A tyrosine on a strand of the target, a family I36 peptidase inhibitor from Streptomyces sp. CB02923, lay between two side chains of the starting nanobody, an arginine and another tyrosine. The binder's CDR3 ran along that strand, while its CDR2 reached a nearby glutamate. All structures and binding effects described here came from a structure prediction model, with nothing measured at the bench.

Target sequence: MGAGPALAAPGAYVTVGYGINACESGKLCLYKDVNHNSRATHAVMLTNRNVNSLSNYEFDNKASSYVNRSGRVVTLYKGQLHKGAEMTLDPGNRARVFPTGWDDTITSIKFH

Starting nanobody: QVQLVESGGGLVQAGGSLRLSCAASGRTKGLPAMAWFRQAPGKEREFVAAVSLFGSTNYADSVKGRFTISRDNAKNTVFLQMNSLKPEDTAVYYCAASHRLYESFGVENFSYWGQGTQVTVSS

Numbering is sequential along each chain, with no antibody scheme applied. Each round was built on the baseline, meaning the best design up to that point.

## Round 1: L53F

The binder's L53, in CDR2, only grazed target V16. Replacing it with phenylalanine left predicted binding about the same. The ring rested against target V16 and H42, while binder P32 picked up V16 and L101 picked up V14. These extra contacts brought no clear benefit, so the edit was dropped.

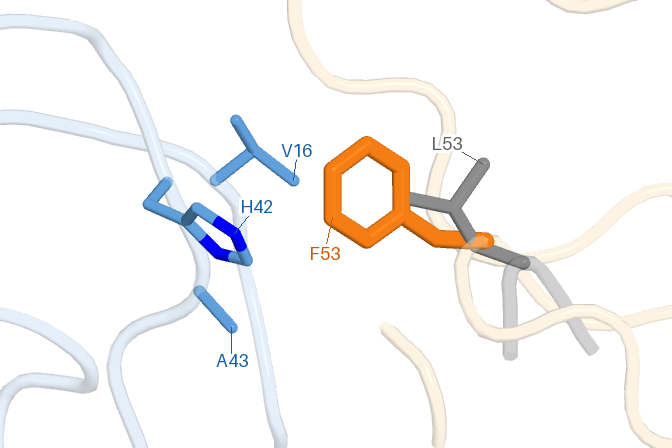
L53F beside target V16, H42 and A43, with the old side chain gray, the new one orange and target residues blue. These views use one predicted model apiece and draw its polar contacts as dashes; the text follows the consensus of the predictions, so the two can differ.

## Round 2: R100V and Y102W

Both edits fell in CDR3. R100 lay against target Y13, hydrogen-bonded to it and formed a salt bridge with target E24, while Y102 covered target P10 and Y13. The pair was predicted to weaken binding greatly, and no reliable pose emerged. Valine cannot supply arginine's polar bonds, and tryptophan may have been too bulky, but their effects could not be separated.

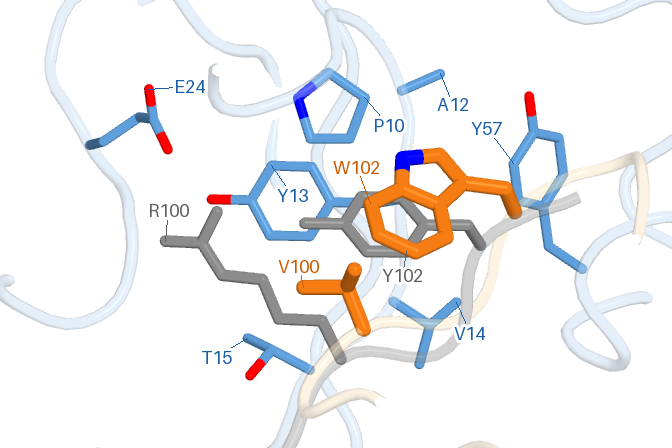
R100V and Y102W near target P10, Y13 and E24.

## Round 3: R100L

Leucine alone replaced the arginine that linked target Y13 and E24. Affinity was expected to fall sharply, and the binder's placement became uncertain. A hydrophobic side chain was evidently not enough, probably because the site also called for arginine's reach, charge and hydrogen bonding.

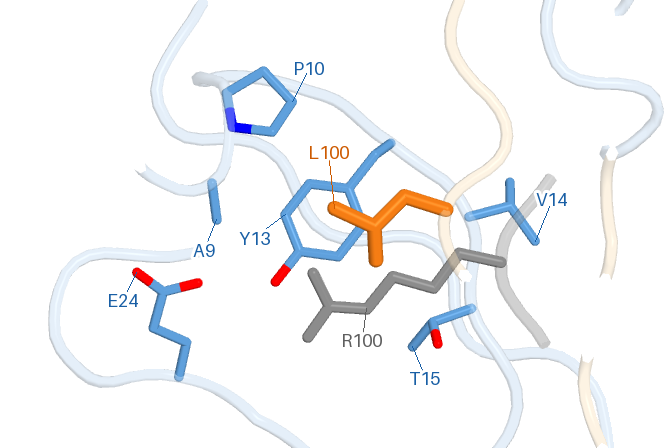
R100L near target Y13 and E24.

## Round 4: L101W

In CDR3, L101 made a backbone-to-backbone hydrogen bond with target V14 and leaned on target E58. Tryptophan here was predicted to weaken binding. The backbone bond survived and binder P32 gained contact with target T15, but the E58 contact disappeared. The large indole may have been unable to settle where leucine had fitted.

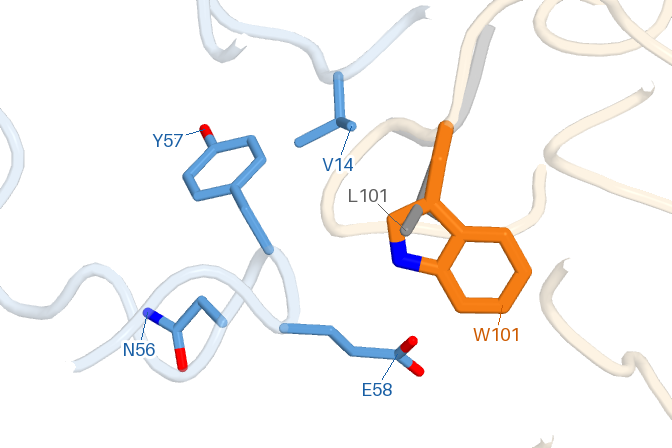
L101W among target V14, N56, Y57 and E58.

## Round 5: K29S and S56E

K29, in CDR1, had no lasting contact with the target, and S56, in CDR2, just brushed target E58. Together the edits were expected to enhance affinity, and both entered the baseline.

S29 also stayed out of steady contact. E56 pressed against target E58, and binder L101 gained contact with target V14. Neighboring glutamates should repel, so the contacts did not readily explain the gain, and neither edit could be credited alone.

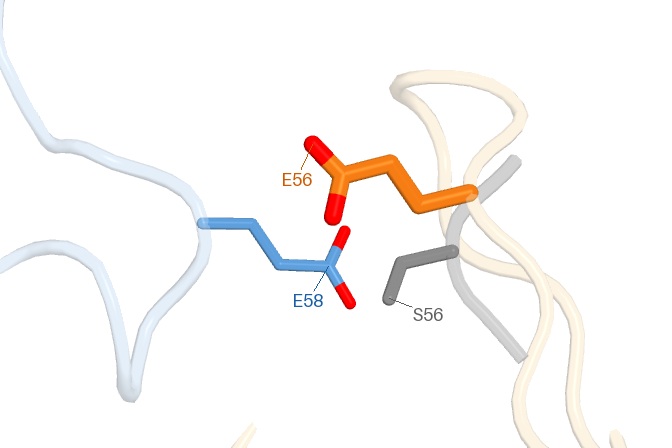
S56E next to target E58.

## Round 6: L101G

Glycine removed the L101 side chain, which now touched both target V14 and E58 beside its backbone bond to V14. This was predicted to weaken binding severely, with no dependable pose. Glycine can make the same backbone bond, but it fills no space and loosens a loop. Taken with round 4, this suggested a need for a medium-sized hydrophobic side chain.

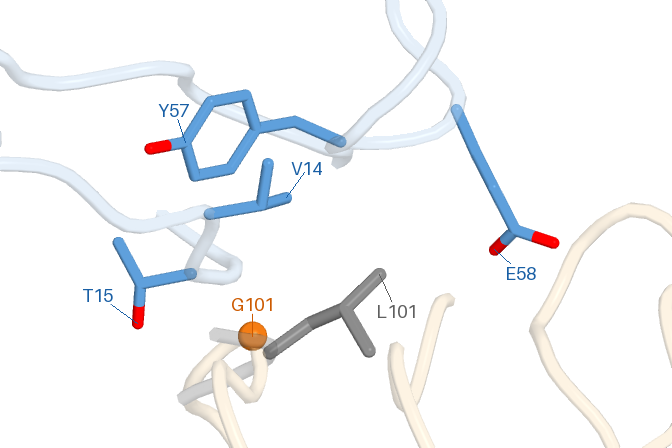
L101G near target V14, Y57 and E58.

## Round 7: G30R

G30, in CDR1, had only glancing contact with target V16. With arginine there, expected affinity was essentially unchanged. R30 hydrogen-bonded to the backbone of target T41, and binder F54 gained contact with target V14. A bond at the rim may barely repay the cost of ordering a long side chain. The baseline kept glycine.

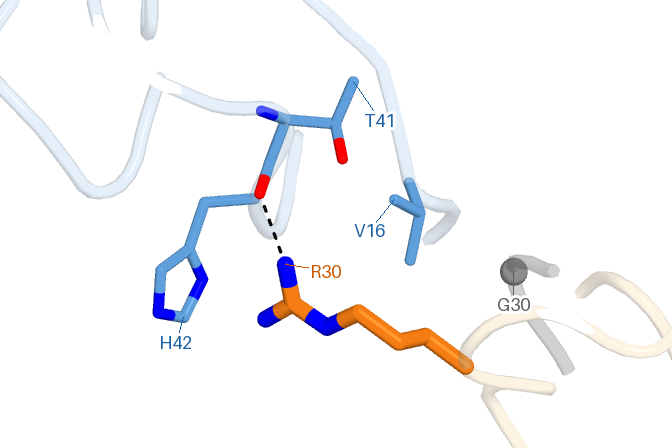
G30R near target V16, T41 and H42.

## Round 8: R100D and E103F

R100 bridged target Y13 and E24. Further along CDR3, E103 touched target M1, N56 and Y57 and hydrogen-bonded to Y57. The two edits were expected to reduce affinity greatly, and the model found no convincing arrangement. Aspartate would face E24 with a like charge, and phenylalanine cannot make the side-chain bond to Y57. Since losing R100 was already costly, this said little about E103F itself.

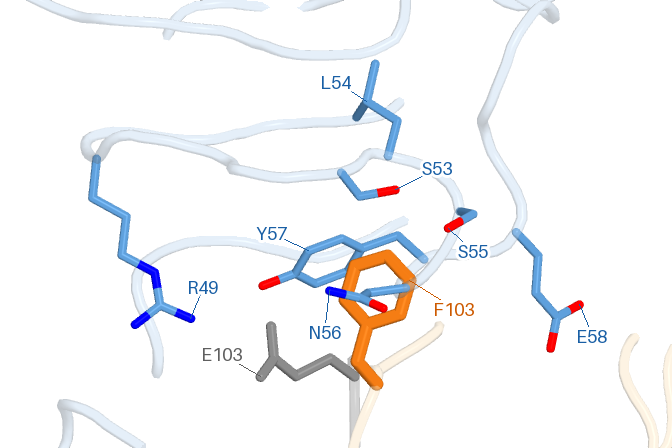
E103F, laid onto the earlier design's pose, near target N56, Y57 and E58.

## Round 9: S52Q and F54H

In CDR2, S52 hydrogen-bonded to target E58, and F54 nestled against target A43, E58, F59 and K62. Changing both was predicted to weaken binding markedly and left the pose unresolved. Glutamine may have been too long for serine's bond, or histidine too polar for phenylalanine's place.

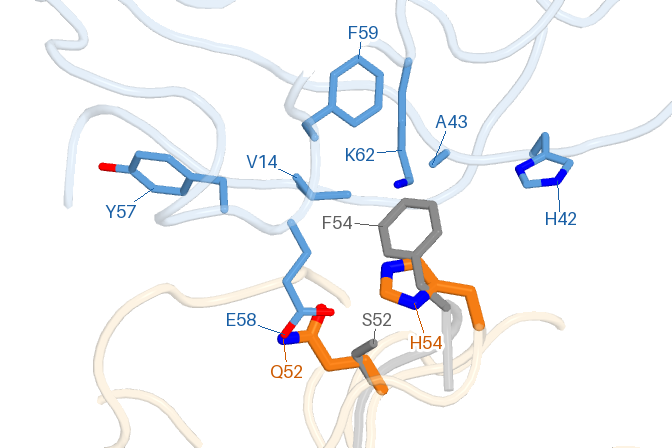
S52Q and F54H, laid onto the earlier design's pose, near target A43, E58, F59 and K62.

## Round 10: F54Y and Y102P

These edits changed the F54 ring beside target A43, E58, F59 and K62, and the Y102 ring over target P10 and Y13. A large drop in affinity was expected, with no trustworthy pose. Proline removes an aromatic surface and constrains the backbone, while tyrosine adds a hydroxyl that needs room. Either could have contributed.

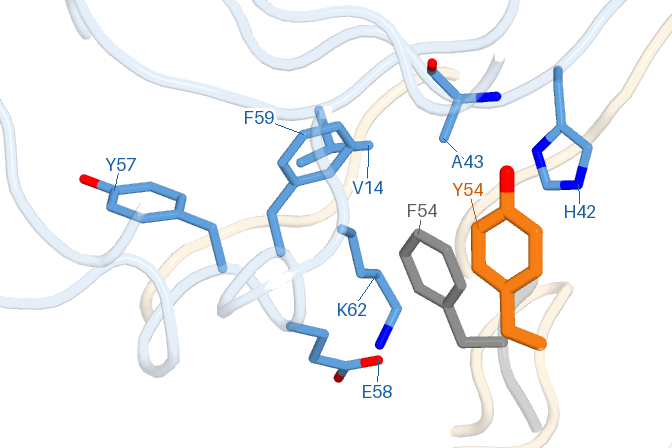
F54Y, laid onto the earlier design's pose, near target A43, E58, F59 and K62.

## Round 11: E56G

The binder's E56 sat against target E58, acid beside acid. Trimming it to glycine was predicted to strengthen binding, and G56 joined the baseline.

Its backbone now hydrogen-bonded to E58. Binder F54 traded target E58 and K62 for V14 and V16, while L101 lost its side-chain contact with V14. Glycine probably relieved the repulsion and let the backbone approach, with F54 settling on more hydrophobic ground.

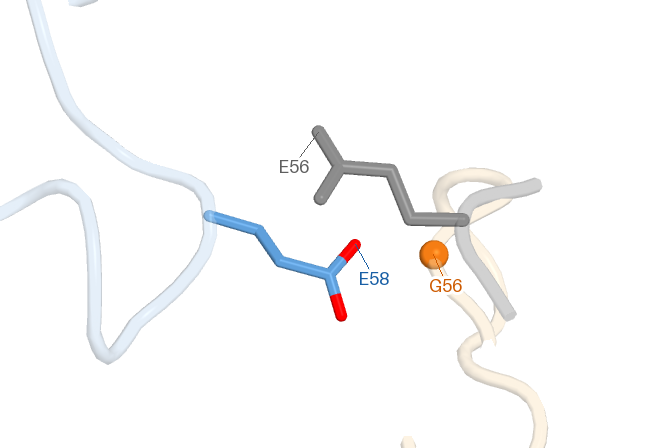
E56G next to target E58.

## Round 12: R100I

Isoleucine took the place of R100, the partner of target Y13 and E24. It was expected to reduce affinity substantially. I100 lay against target P10 and Y13, but the hydrogen bond and salt bridge were gone, and binder F54 lost target V16. As with leucine, nonpolar contact appeared unable to replace arginine's polar bonds.

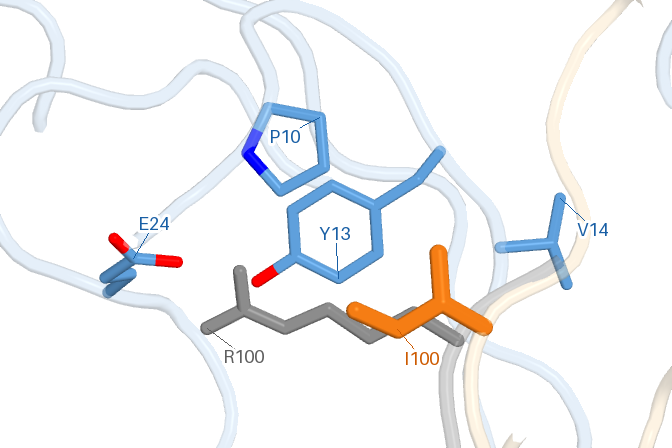
R100I near target P10, Y13 and E24.

## Round 13: P32D and L53F

P32, in CDR1, rested on target T15, and L53 skimmed target V16. The combination was predicted to weaken binding heavily, and no credible pose remained. L53F had been neutral on an earlier baseline, so suspicion fell on aspartate, whose charge would be poorly accommodated beside the strand's valines.

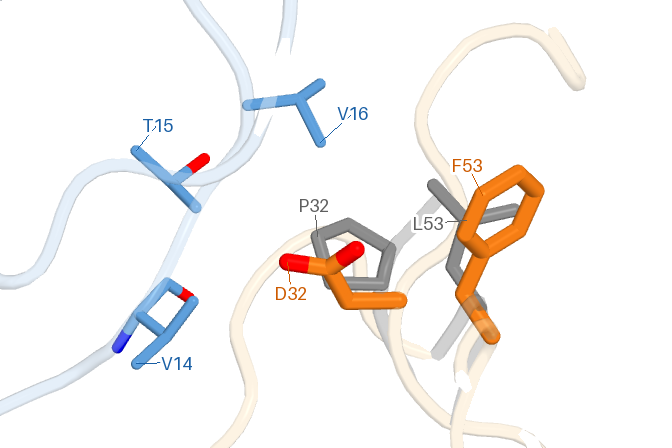
P32D and L53F near target V14, T15 and V16.

## Round 14: P32V and H99R

P32 touched target T15, and H99, in CDR3, hydrogen-bonded to the same threonine through its backbone. This pair was expected to enhance affinity and became part of the baseline.

V32 reached both T15 and V16, while R99 kept the backbone bond. Broader nonpolar coverage of the strand was a plausible reason, although neither edit was tested alone.

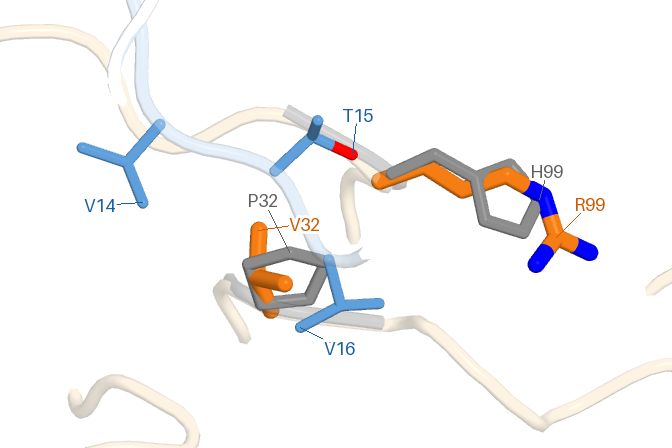
P32V and H99R along target V14, T15 and V16.

## Round 15: V32I and G56S

V32 covered target T15 and V16, and G56 made its backbone bond to target E58. Enlarging both was predicted to weaken binding. I32 touched V14 and T15 instead, S56 contacted E58 without the bond, and binder F54 lost V14 and V16. The added bulk at either position may have nudged the loops out of place.

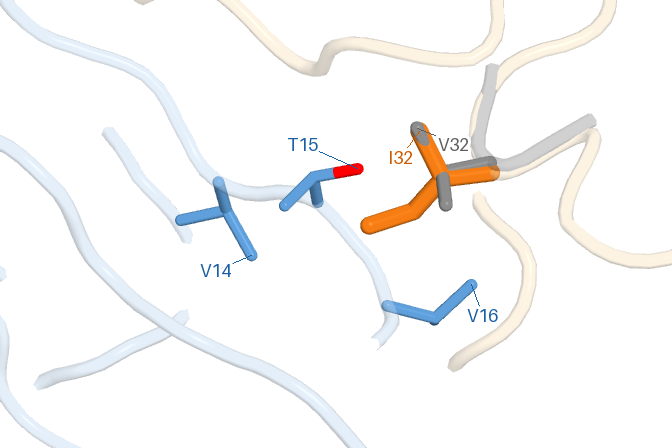
V32I beside target V14, T15 and V16.

## Round 16: L53M

Methionine replaced L53, still at the fringe of target V16. Predicted binding hardly moved. M53 made equally faint contact, consistent with a position that contributed little, and leucine stayed.

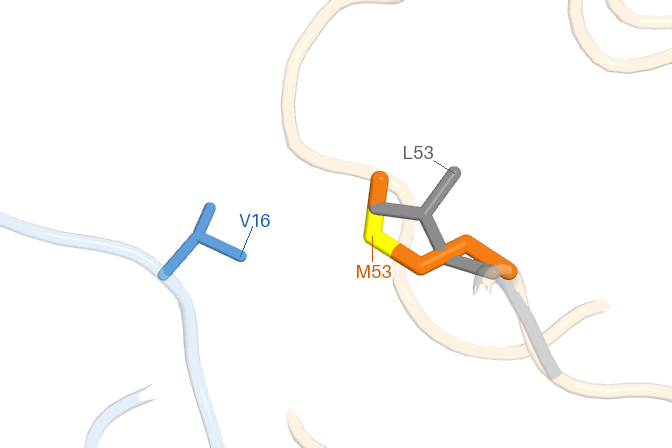
L53M near target V16.

## Round 17: F54Y

F54 sat against target V14, V16 and A43. Tyrosine, this time as the only edit, was expected to reduce affinity. Y54 kept A43 but lost both valines, suggesting that its hydroxyl was ill suited to this nonpolar patch.

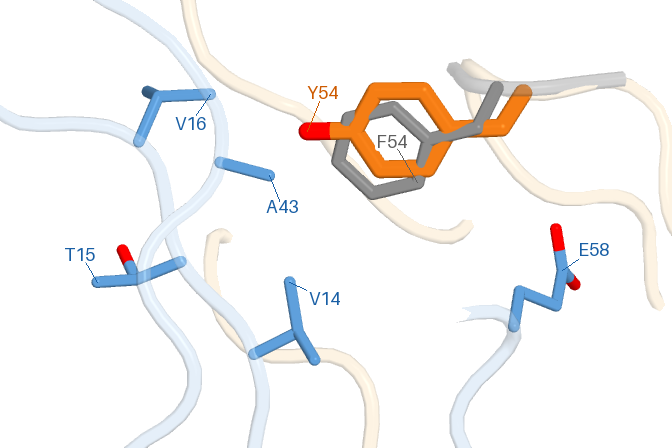
F54Y near target V14, V16 and A43.

## The final design

The best design came from round 14 and differed from the start by K29S, P32V, S56G and H99R. It was predicted to bind far more strongly than the starting nanobody, with a confidently modelled interface.

Final nanobody: QVQLVESGGGLVQAGGSLRLSCAASGRTSGLVAMAWFRQAPGKEREFVAAVSLFGGTNYADSVKGRFTISRDNAKNTVFLQMNSLKPEDTAVYYCAASRRLYESFGVENFSYWGQGTQVTVSS

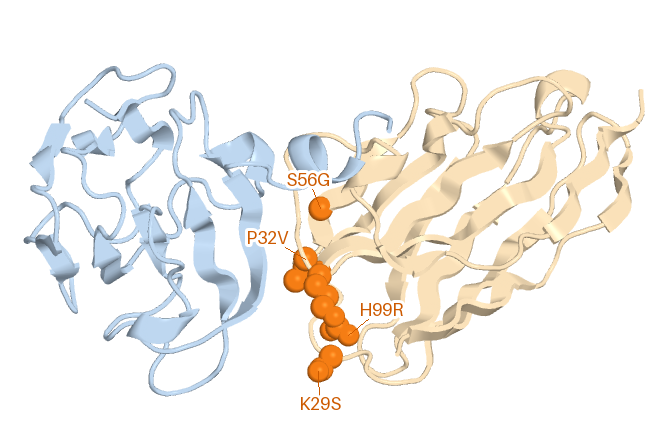
The whole final complex, with the target pale blue, the binder pale orange and side chains that differ from the start as orange spheres.

## What the target wanted

The predictions favored a CDR3 held along the target strand by backbone bonds from binder positions 99 and 101 to T15 and V14. They favored arginine at 100 to engage target Y13 and E24, and leucine at 101 over either glycine or tryptophan. Binder Y102 covered target P10 and Y13, E103 bonded to Y57, and S52 bonded to E58, though none of these was changed alone.

Around the target's V14, T15, V16 and A43, the preferred side chains were nonpolar, with phenylalanine at binder position 54 and valine at 32. Glycine at 56 let the binder's backbone meet target E58. Added contacts from positions 30 and 53 brought no clear predicted gain.

The predictions argued against replacing R100 or adding a hydroxyl to F54. Less certainly, because they came from paired edits, they also disfavored a negative charge at 32 and extra bulk at 32 and 56 together.